Mutations in a minibinder against a DUF35 domain-containing protein

The target was a DUF35 domain-containing protein from Actinomycetes.

Target sequence: MSTARPLPLRHPEDREHLDGAVRGELRIPVCHTCGQEFWPPGPVCPRDFGRDLGWVTDRGTGTVNAWVRFHKQYFTGDVVPYTVVQVDLDSGPRLTTTWAGGTDPEIGGPVAVSFRAVDDGVVLPEFGPVTT

Starting binder sequence: HLSKKELFELIVDAFMYSGFAGYSESEIRKFVSDILSGKIVEVDGEKVLVKVEPDKGKGVEIGKIFLNQ

All structures and binding effects described here were predicted by computer, and none was measured in a laboratory.

1. E61F was predicted to bind more weakly than the starting design, which remained the current lead. On the binder's third strand, E61 had rested against target W67, made a salt bridge with R69 and hydrogen-bonded to H71. Phenylalanine can supply neither polar interaction, a likely reason for the loss, although the mutant could not be placed reliably on the target.

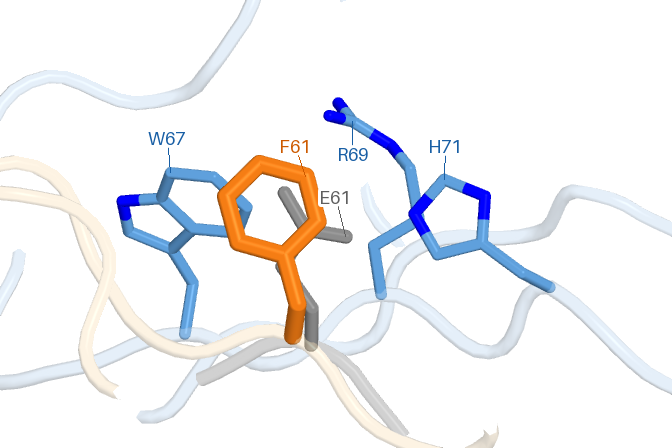
Binder mutation E61F is shown near target W67, R69 and H71, with the old side chain gray, the new one orange and target residues blue. In every panel, a dashed line is a polar contact in that particular model; only those that persist from model to model count as bonds in the text.

2. E61D was computed to be unfavorable. Aspartate kept the negative charge but was shorter by one methylene group. No dependable model of the complex emerged, but the result suggested that charge alone was insufficient and that reaching target R69 and H71 took the length of glutamate.

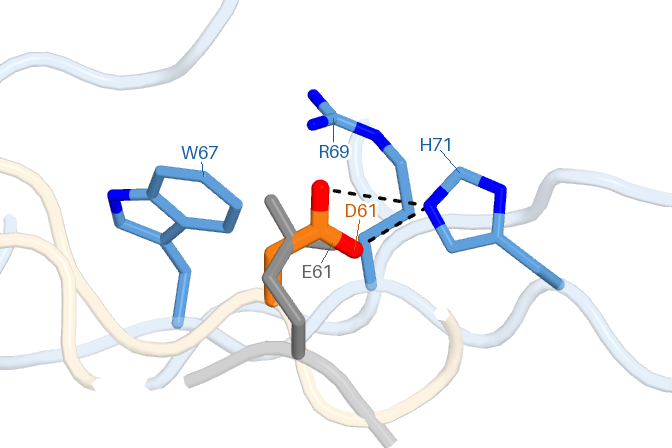
Binder mutation E61D appears beside target W67, R69 and H71.

3. With G59I, the binder was predicted to bind more weakly. Glycine at this third-strand position had only grazed target W67, and the isoleucine's placement was uncertain, so contacts did not explain the result. A branched side chain may have restricted a backbone that needed glycine's freedom.

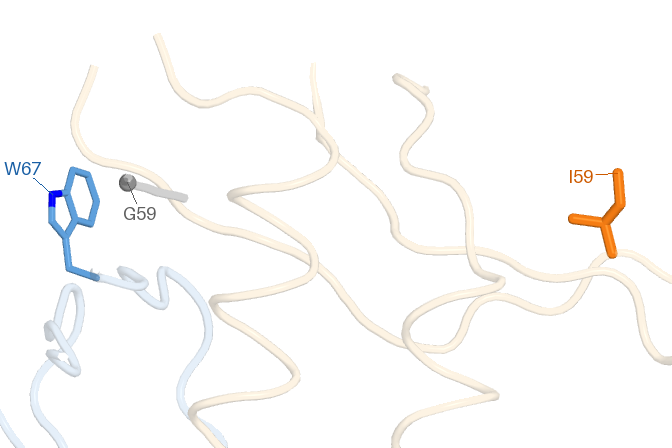
G59I is overlaid on the earlier pose, next to target W67.

4. The combination D44V/G59I/G63Y was computed to be unfavorable. All three original residues had made only glancing contact: loop residue D44 with target K72 and Q73, G59 with target W67, and third-strand G63 with target H71, K72 and Y74. The new arrangement was unresolved. Since G59I had already been unfavorable alone, the other two mutations could not be judged.

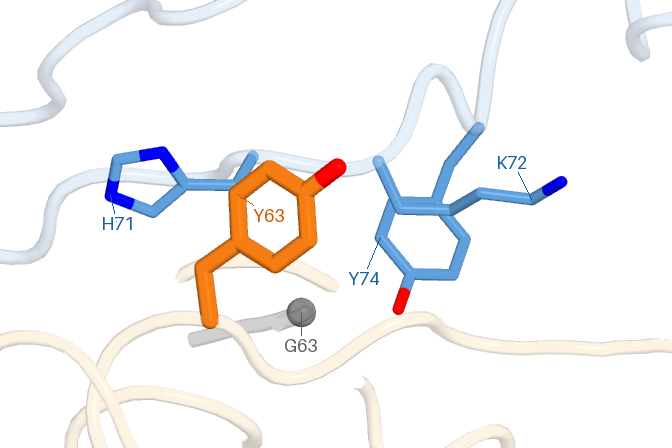
G63Y is overlaid on the earlier pose, near target H71, K72 and Y74.

5. S18V/G59F/I62K gave a design predicted to bind more weakly. In the current lead, S18 on the first helix touched target F75, G59 skimmed W67, and third-strand I62 lay against target V68 and F70. A charged lysine on that nonpolar patch was a plausible cost, but there was no trustworthy structure, and any of the mutations could have contributed.

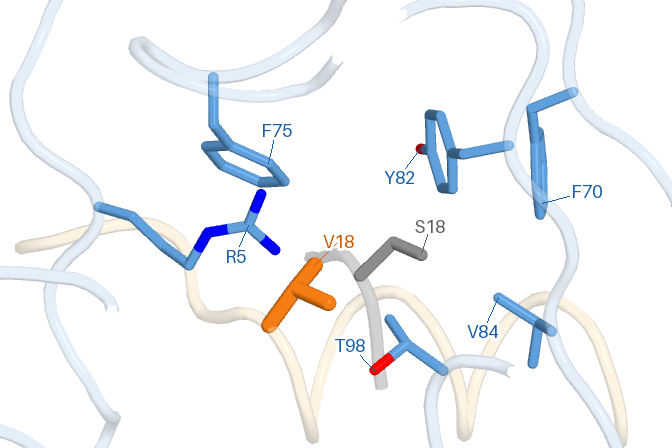
Binder mutation S18V is shown with target F70, F75, Y82 and V84.

6. I62E was computed to be unfavorable. Besides covering target V68 and F70, the isoleucine had formed backbone hydrogen bonds with R69 and H71, pairing the binder's strand with the target's. The mutant's docking was uncertain. Burying a carboxylate there would probably be costly, and together with the lysine design this suggested that neither charge suited the site.

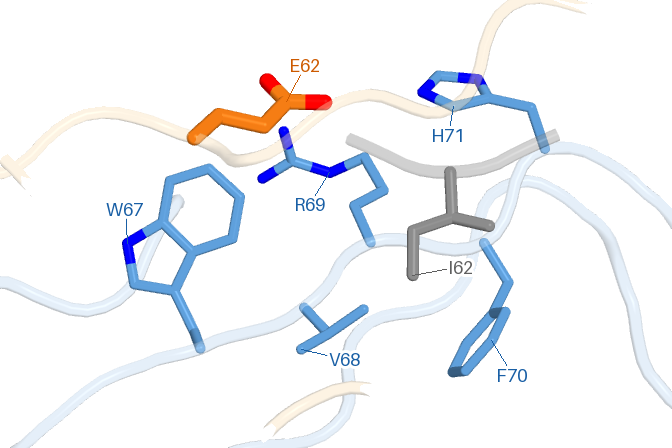
I62E is overlaid on the earlier pose, alongside target W67 through H71.

7. K64F was predicted to bind more tightly and became the current lead. On the third strand, lysine had leaned against target H71, whereas phenylalanine met target M1 and F70. Elsewhere, binder F15 and F20 lost contact with target Y74, as did binder V43 with target K72. Placing an aromatic ring against nonpolar side chains apparently outweighed those losses.

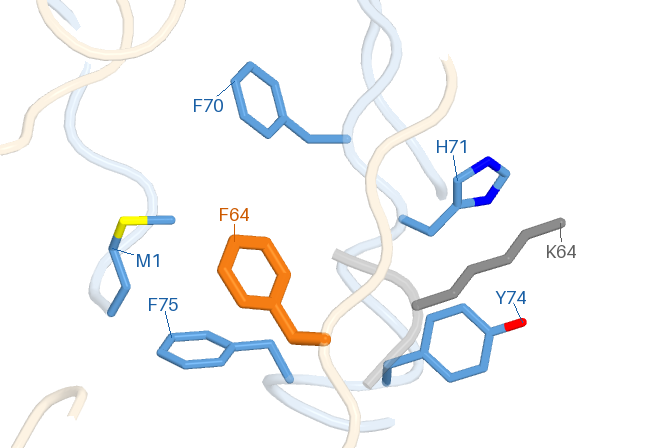
K64F is shown near target M1, F70 and H71, with the old binder overlaid on the new pose.

8. Against the new lead, A14F/V60F/E61D was computed to be unfavorable. Helix residue A14 had nestled against target V68 and F70; phenylalanine instead reached F70, Y82, V84 and T96 through T98, and the binder shifted. Its positions 60 and 61 lost steady contact, giving up backbone pairing with target W67 and R69 and the salt bridge, while binder Y17 no longer lay against target V84, T96 and T97. New contacts from binder L2, L10 and D13 evidently did not compensate.

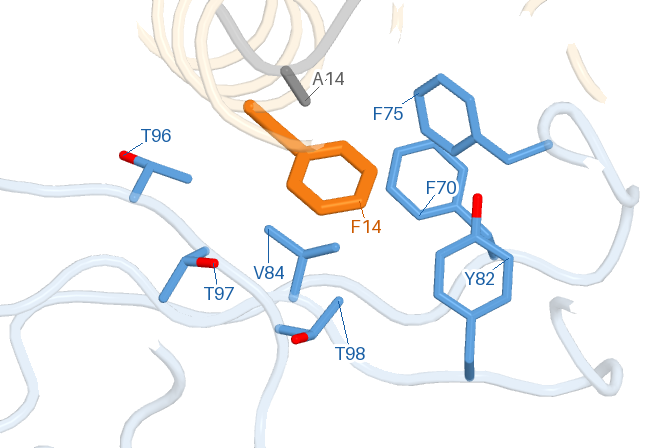
A14F is shown near target F70, Y82, V84 and T96 through T98, with the old binder overlaid on the new pose.

9. S18A/V60K/F64E was predicted to bind far more weakly. Binder S18 now only brushed target R5 and Y82, but V60 lay against target V68, and F64 against M1 and F70. Turning both hydrophobic strand residues into charged ones probably did most of the damage, though no reliable complex was available to support this.

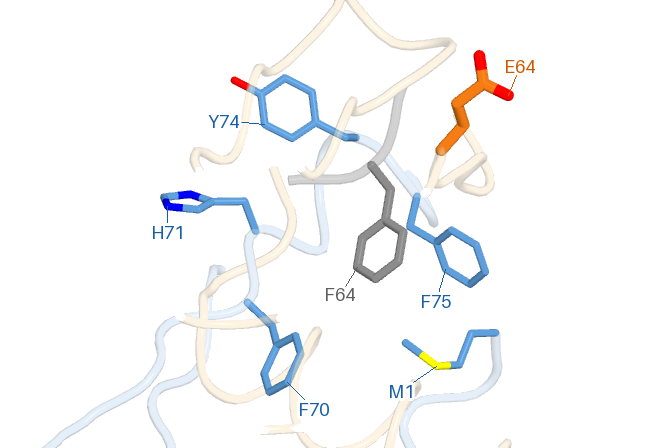
F64E is overlaid on the earlier pose, near target M1, F70, H71, Y74 and F75.

10. A14W alone was computed to be unfavorable. Like phenylalanine before it, tryptophan left target V68 and spread across F70, Y82, V84 and T96 through T98, and again the binder moved. Binder D13 lost its hydrogen bond to target T96, and binder Y17 its contact with V84. The larger residue touched more of the target, but seemingly at the price of displacing its neighbors on the helix.

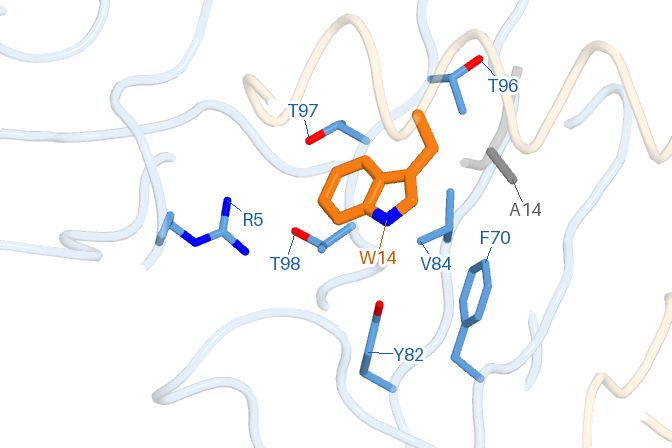
Binder mutation A14W appears among target F70, Y82, V84 and T96 through T98.

11. Y17I left predicted binding about the same and was not carried forward. On the helix, tyrosine had covered target V84 and T96 through T98 and hydrogen-bonded to T98. Isoleucine retained only T96 and T97, while binder A14 gained contact with target V84. The tyrosine's hydrogen bonds thus appeared dispensable when nonpolar contact remained.

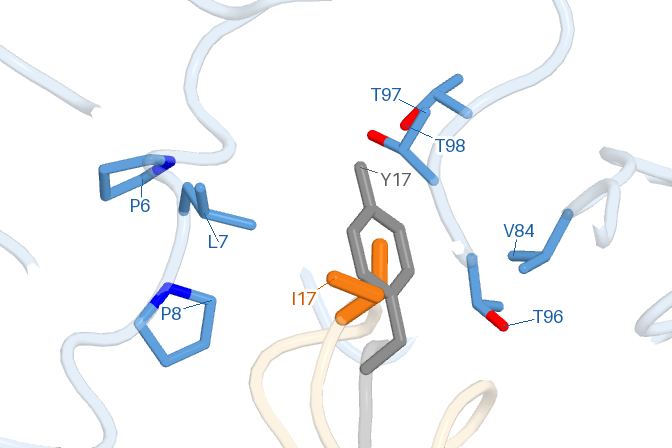
Binder mutation Y17I is shown with target V84, T96, T97 and T98.

12. For L10Y, the computed effect was strongly unfavorable. This helix leucine had fitted against target A66, V68 and Q86, beside the strand that paired with the binder. The tyrosine design could not be docked with confidence. Its long, rigid ring may have been too large for the space.

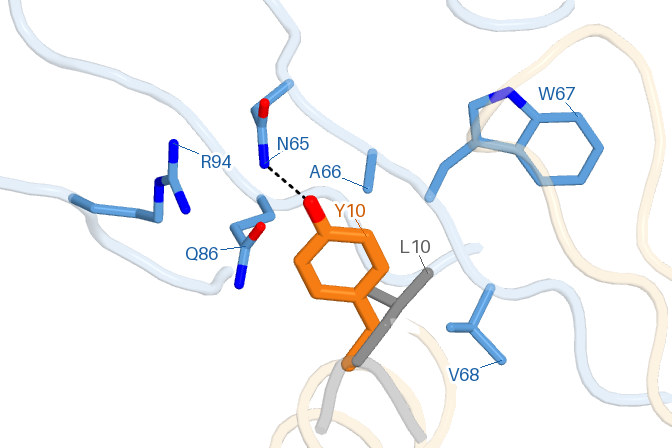
Binder mutation L10Y appears beside target A66, V68 and Q86.

13. Y17P was predicted to bind much more weakly, with no well-defined complex. Losing the hydrogen bonds to target T98 was unlikely to be the whole cause, since isoleucine had managed without them. Proline lacks the backbone amide hydrogen that a helix uses, so it probably distorted the segment facing target V84, T96 and T97.

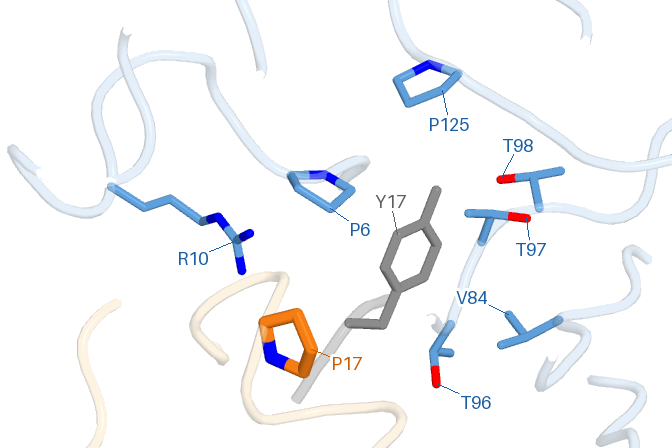
Y17P is overlaid on the earlier pose, near target V84 and T96 through T98.

14. S18M was computed to be roughly neutral, and the current lead stood. Where serine had scarcely reached target R5 and Y82, methionine settled against F70 and Y82. The added nonpolar contact may have been offset by the cost of holding a flexible side chain still.

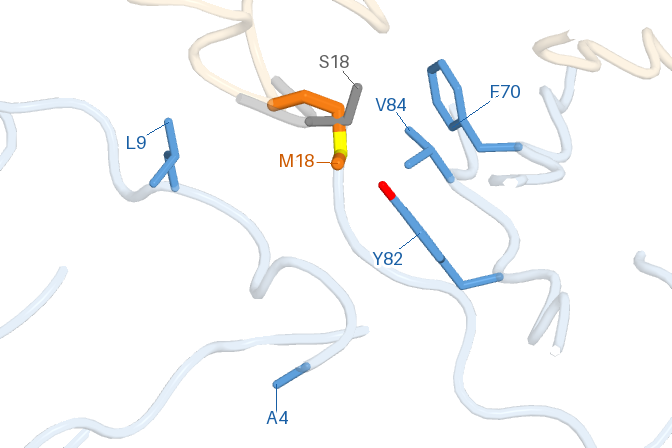
Binder mutation S18M is shown near target F70, Y82 and V84.

15. A14R/G19E/K58V was computed to be highly unfavorable. Arginine put bulk and charge where alanine had faced target V68 and F70. In the binder's loops, G19 had lightly touched target A4, while K58 had contacted target N65, A66 and I107 and paired with the W67 backbone. The earlier large residues at position 14 made arginine a suspect, but the structure was uncertain and the effects could not be separated.

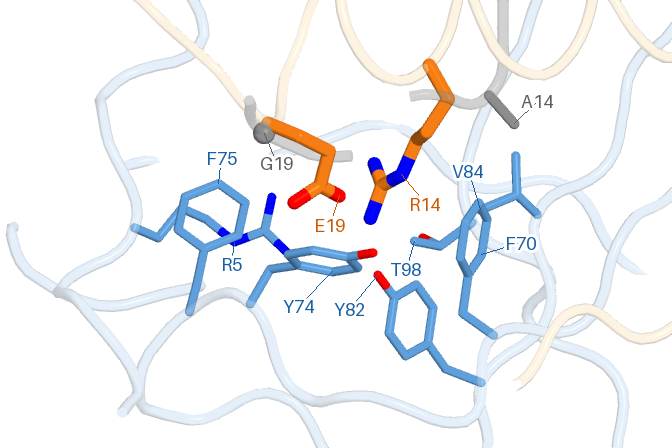
Binder mutations A14R/G19E appear with target R5, F70, Y74, F75 and Y82.

16. S18I was predicted to bind more tightly, and it joined K64F in the current lead. Isoleucine replaced serine's marginal contacts with packing against target F70 and Y82, and binder F64 gained contact with target Y74. Methionine had reached the same aromatic rings without benefit, so shape probably mattered: the more rigid, branched isoleucine may have fitted with less loss of freedom.

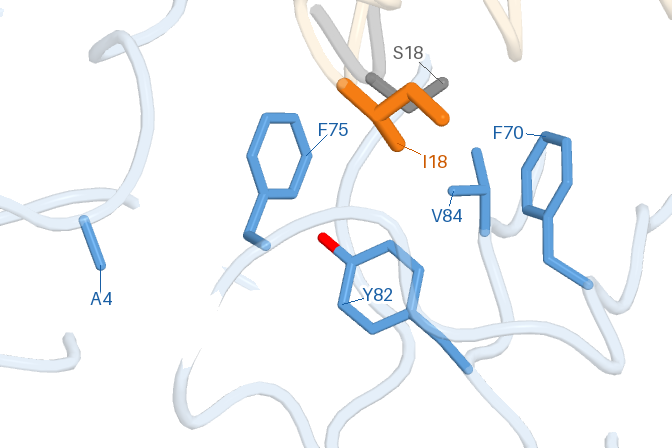
Binder mutation S18I is shown beside target F70, F75, Y82 and V84.

17. With L10Q/Y17F/E61L, the design was predicted to bind far more weakly. Binder Q10 stayed against target A66 and V68 and hydrogen-bonded to the W67 backbone, but lost Q86. Binder F17 lacked the hydrogen bonds to target T98, and L61 touched target R69 with neither the salt bridge nor the bond to H71. Binder K58 also lost its bond to target N65, and binder D55 approached the like-charged target D104. Earlier single mutations pointed more to position 61 than to 17, though a polar residue at 10 may also have hurt.

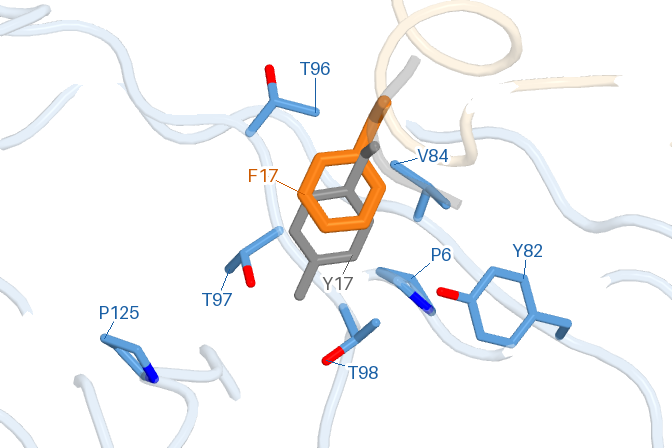
Binder mutation Y17F appears near target P6, V84 and T96 through T98.

18. K58A made little difference to predicted binding and was not kept. Alanine gave up the loop lysine's contact and hydrogen bond with target N65, but preserved contact with A66 and I107 and the backbone pairing with W67. Binder I18 also gained contact with target F75. The backbone at position 58 seemed to matter more than the long, charged side chain.

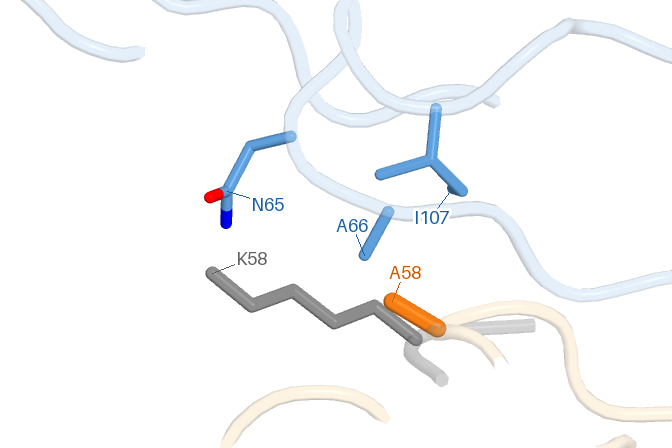
Binder mutation K58A is shown with target N65, A66 and I107.

19. I11L/D55K/I62V was computed to be favorable and became the current lead. On the helix, L11 reached target V68, whereas I11 had made no steady contact. Binder V62 gave up V68 but kept target F70 and the backbone pairing with R69 and H71. Loop position 55 only grazed target W67 before and after, although lysine might have eased repulsion from target D104. No mutation was tested alone, so the gain belonged to the combination.

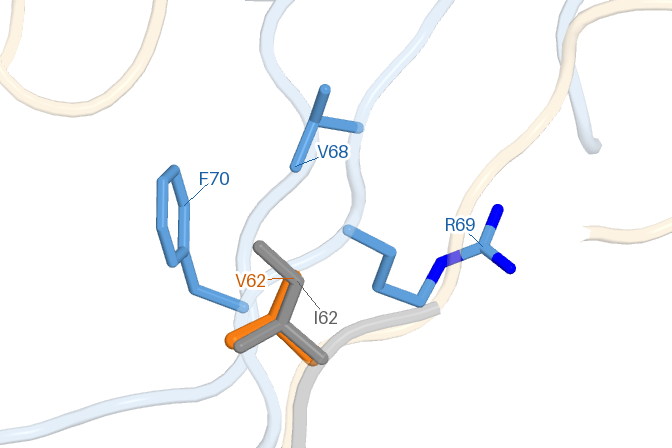
Binder mutation I62V appears beside target V68, R69 and F70.

The best design overall carried I11L/S18I/D55K/I62V/K64F. It was predicted to bind far more tightly than the starting design, with a confidently modelled interface.

Final binder sequence: HLSKKELFELLVDAFMYIGFAGYSESEIRKFVSDILSGKIVEVDGEKVLVKVEPKKGKGVEVGFIFLNQ

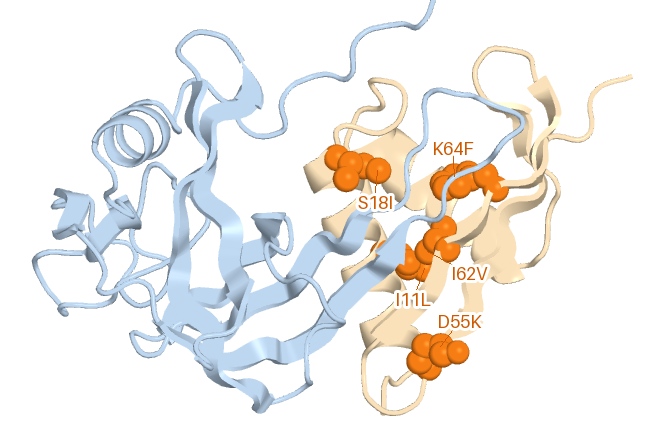
The whole final complex is shown with the target pale blue, the binder pale orange and the side chains that differ from the start as orange spheres.

The predictions favored a binder that paired its backbone with target W67, R69 and H71 through positions 58, 60 and 62, and laid a helix over the adjoining surface. Along the strand, they favored glycine at 59, glutamate at 61 to reach target R69 and H71, valine or isoleucine at 62, and phenylalanine at 64 against target F70. On the helix, they favored leucine at 10, a small alanine at 14, and isoleucine at 18 against target F70 and Y82. Binder D13 hydrogen-bonded to target Q86 and T96 but was never varied, and L11 and K55 were supported only together with V62. Position 17 accepted tyrosine or isoleucine, and position 58 lysine or alanine.

The predictions argued against large rings at binder positions 10 and 14, proline at 17, and a shorter or nonpolar residue at 61. They also disfavored charge at 62 and, on the evidence of a combined design, lysine at 60 together with glutamate at 64. Above all, they favored well-fitted nonpolar side chains around target V68 and F70 that left the strand pairing and the salt bridge to R69 intact.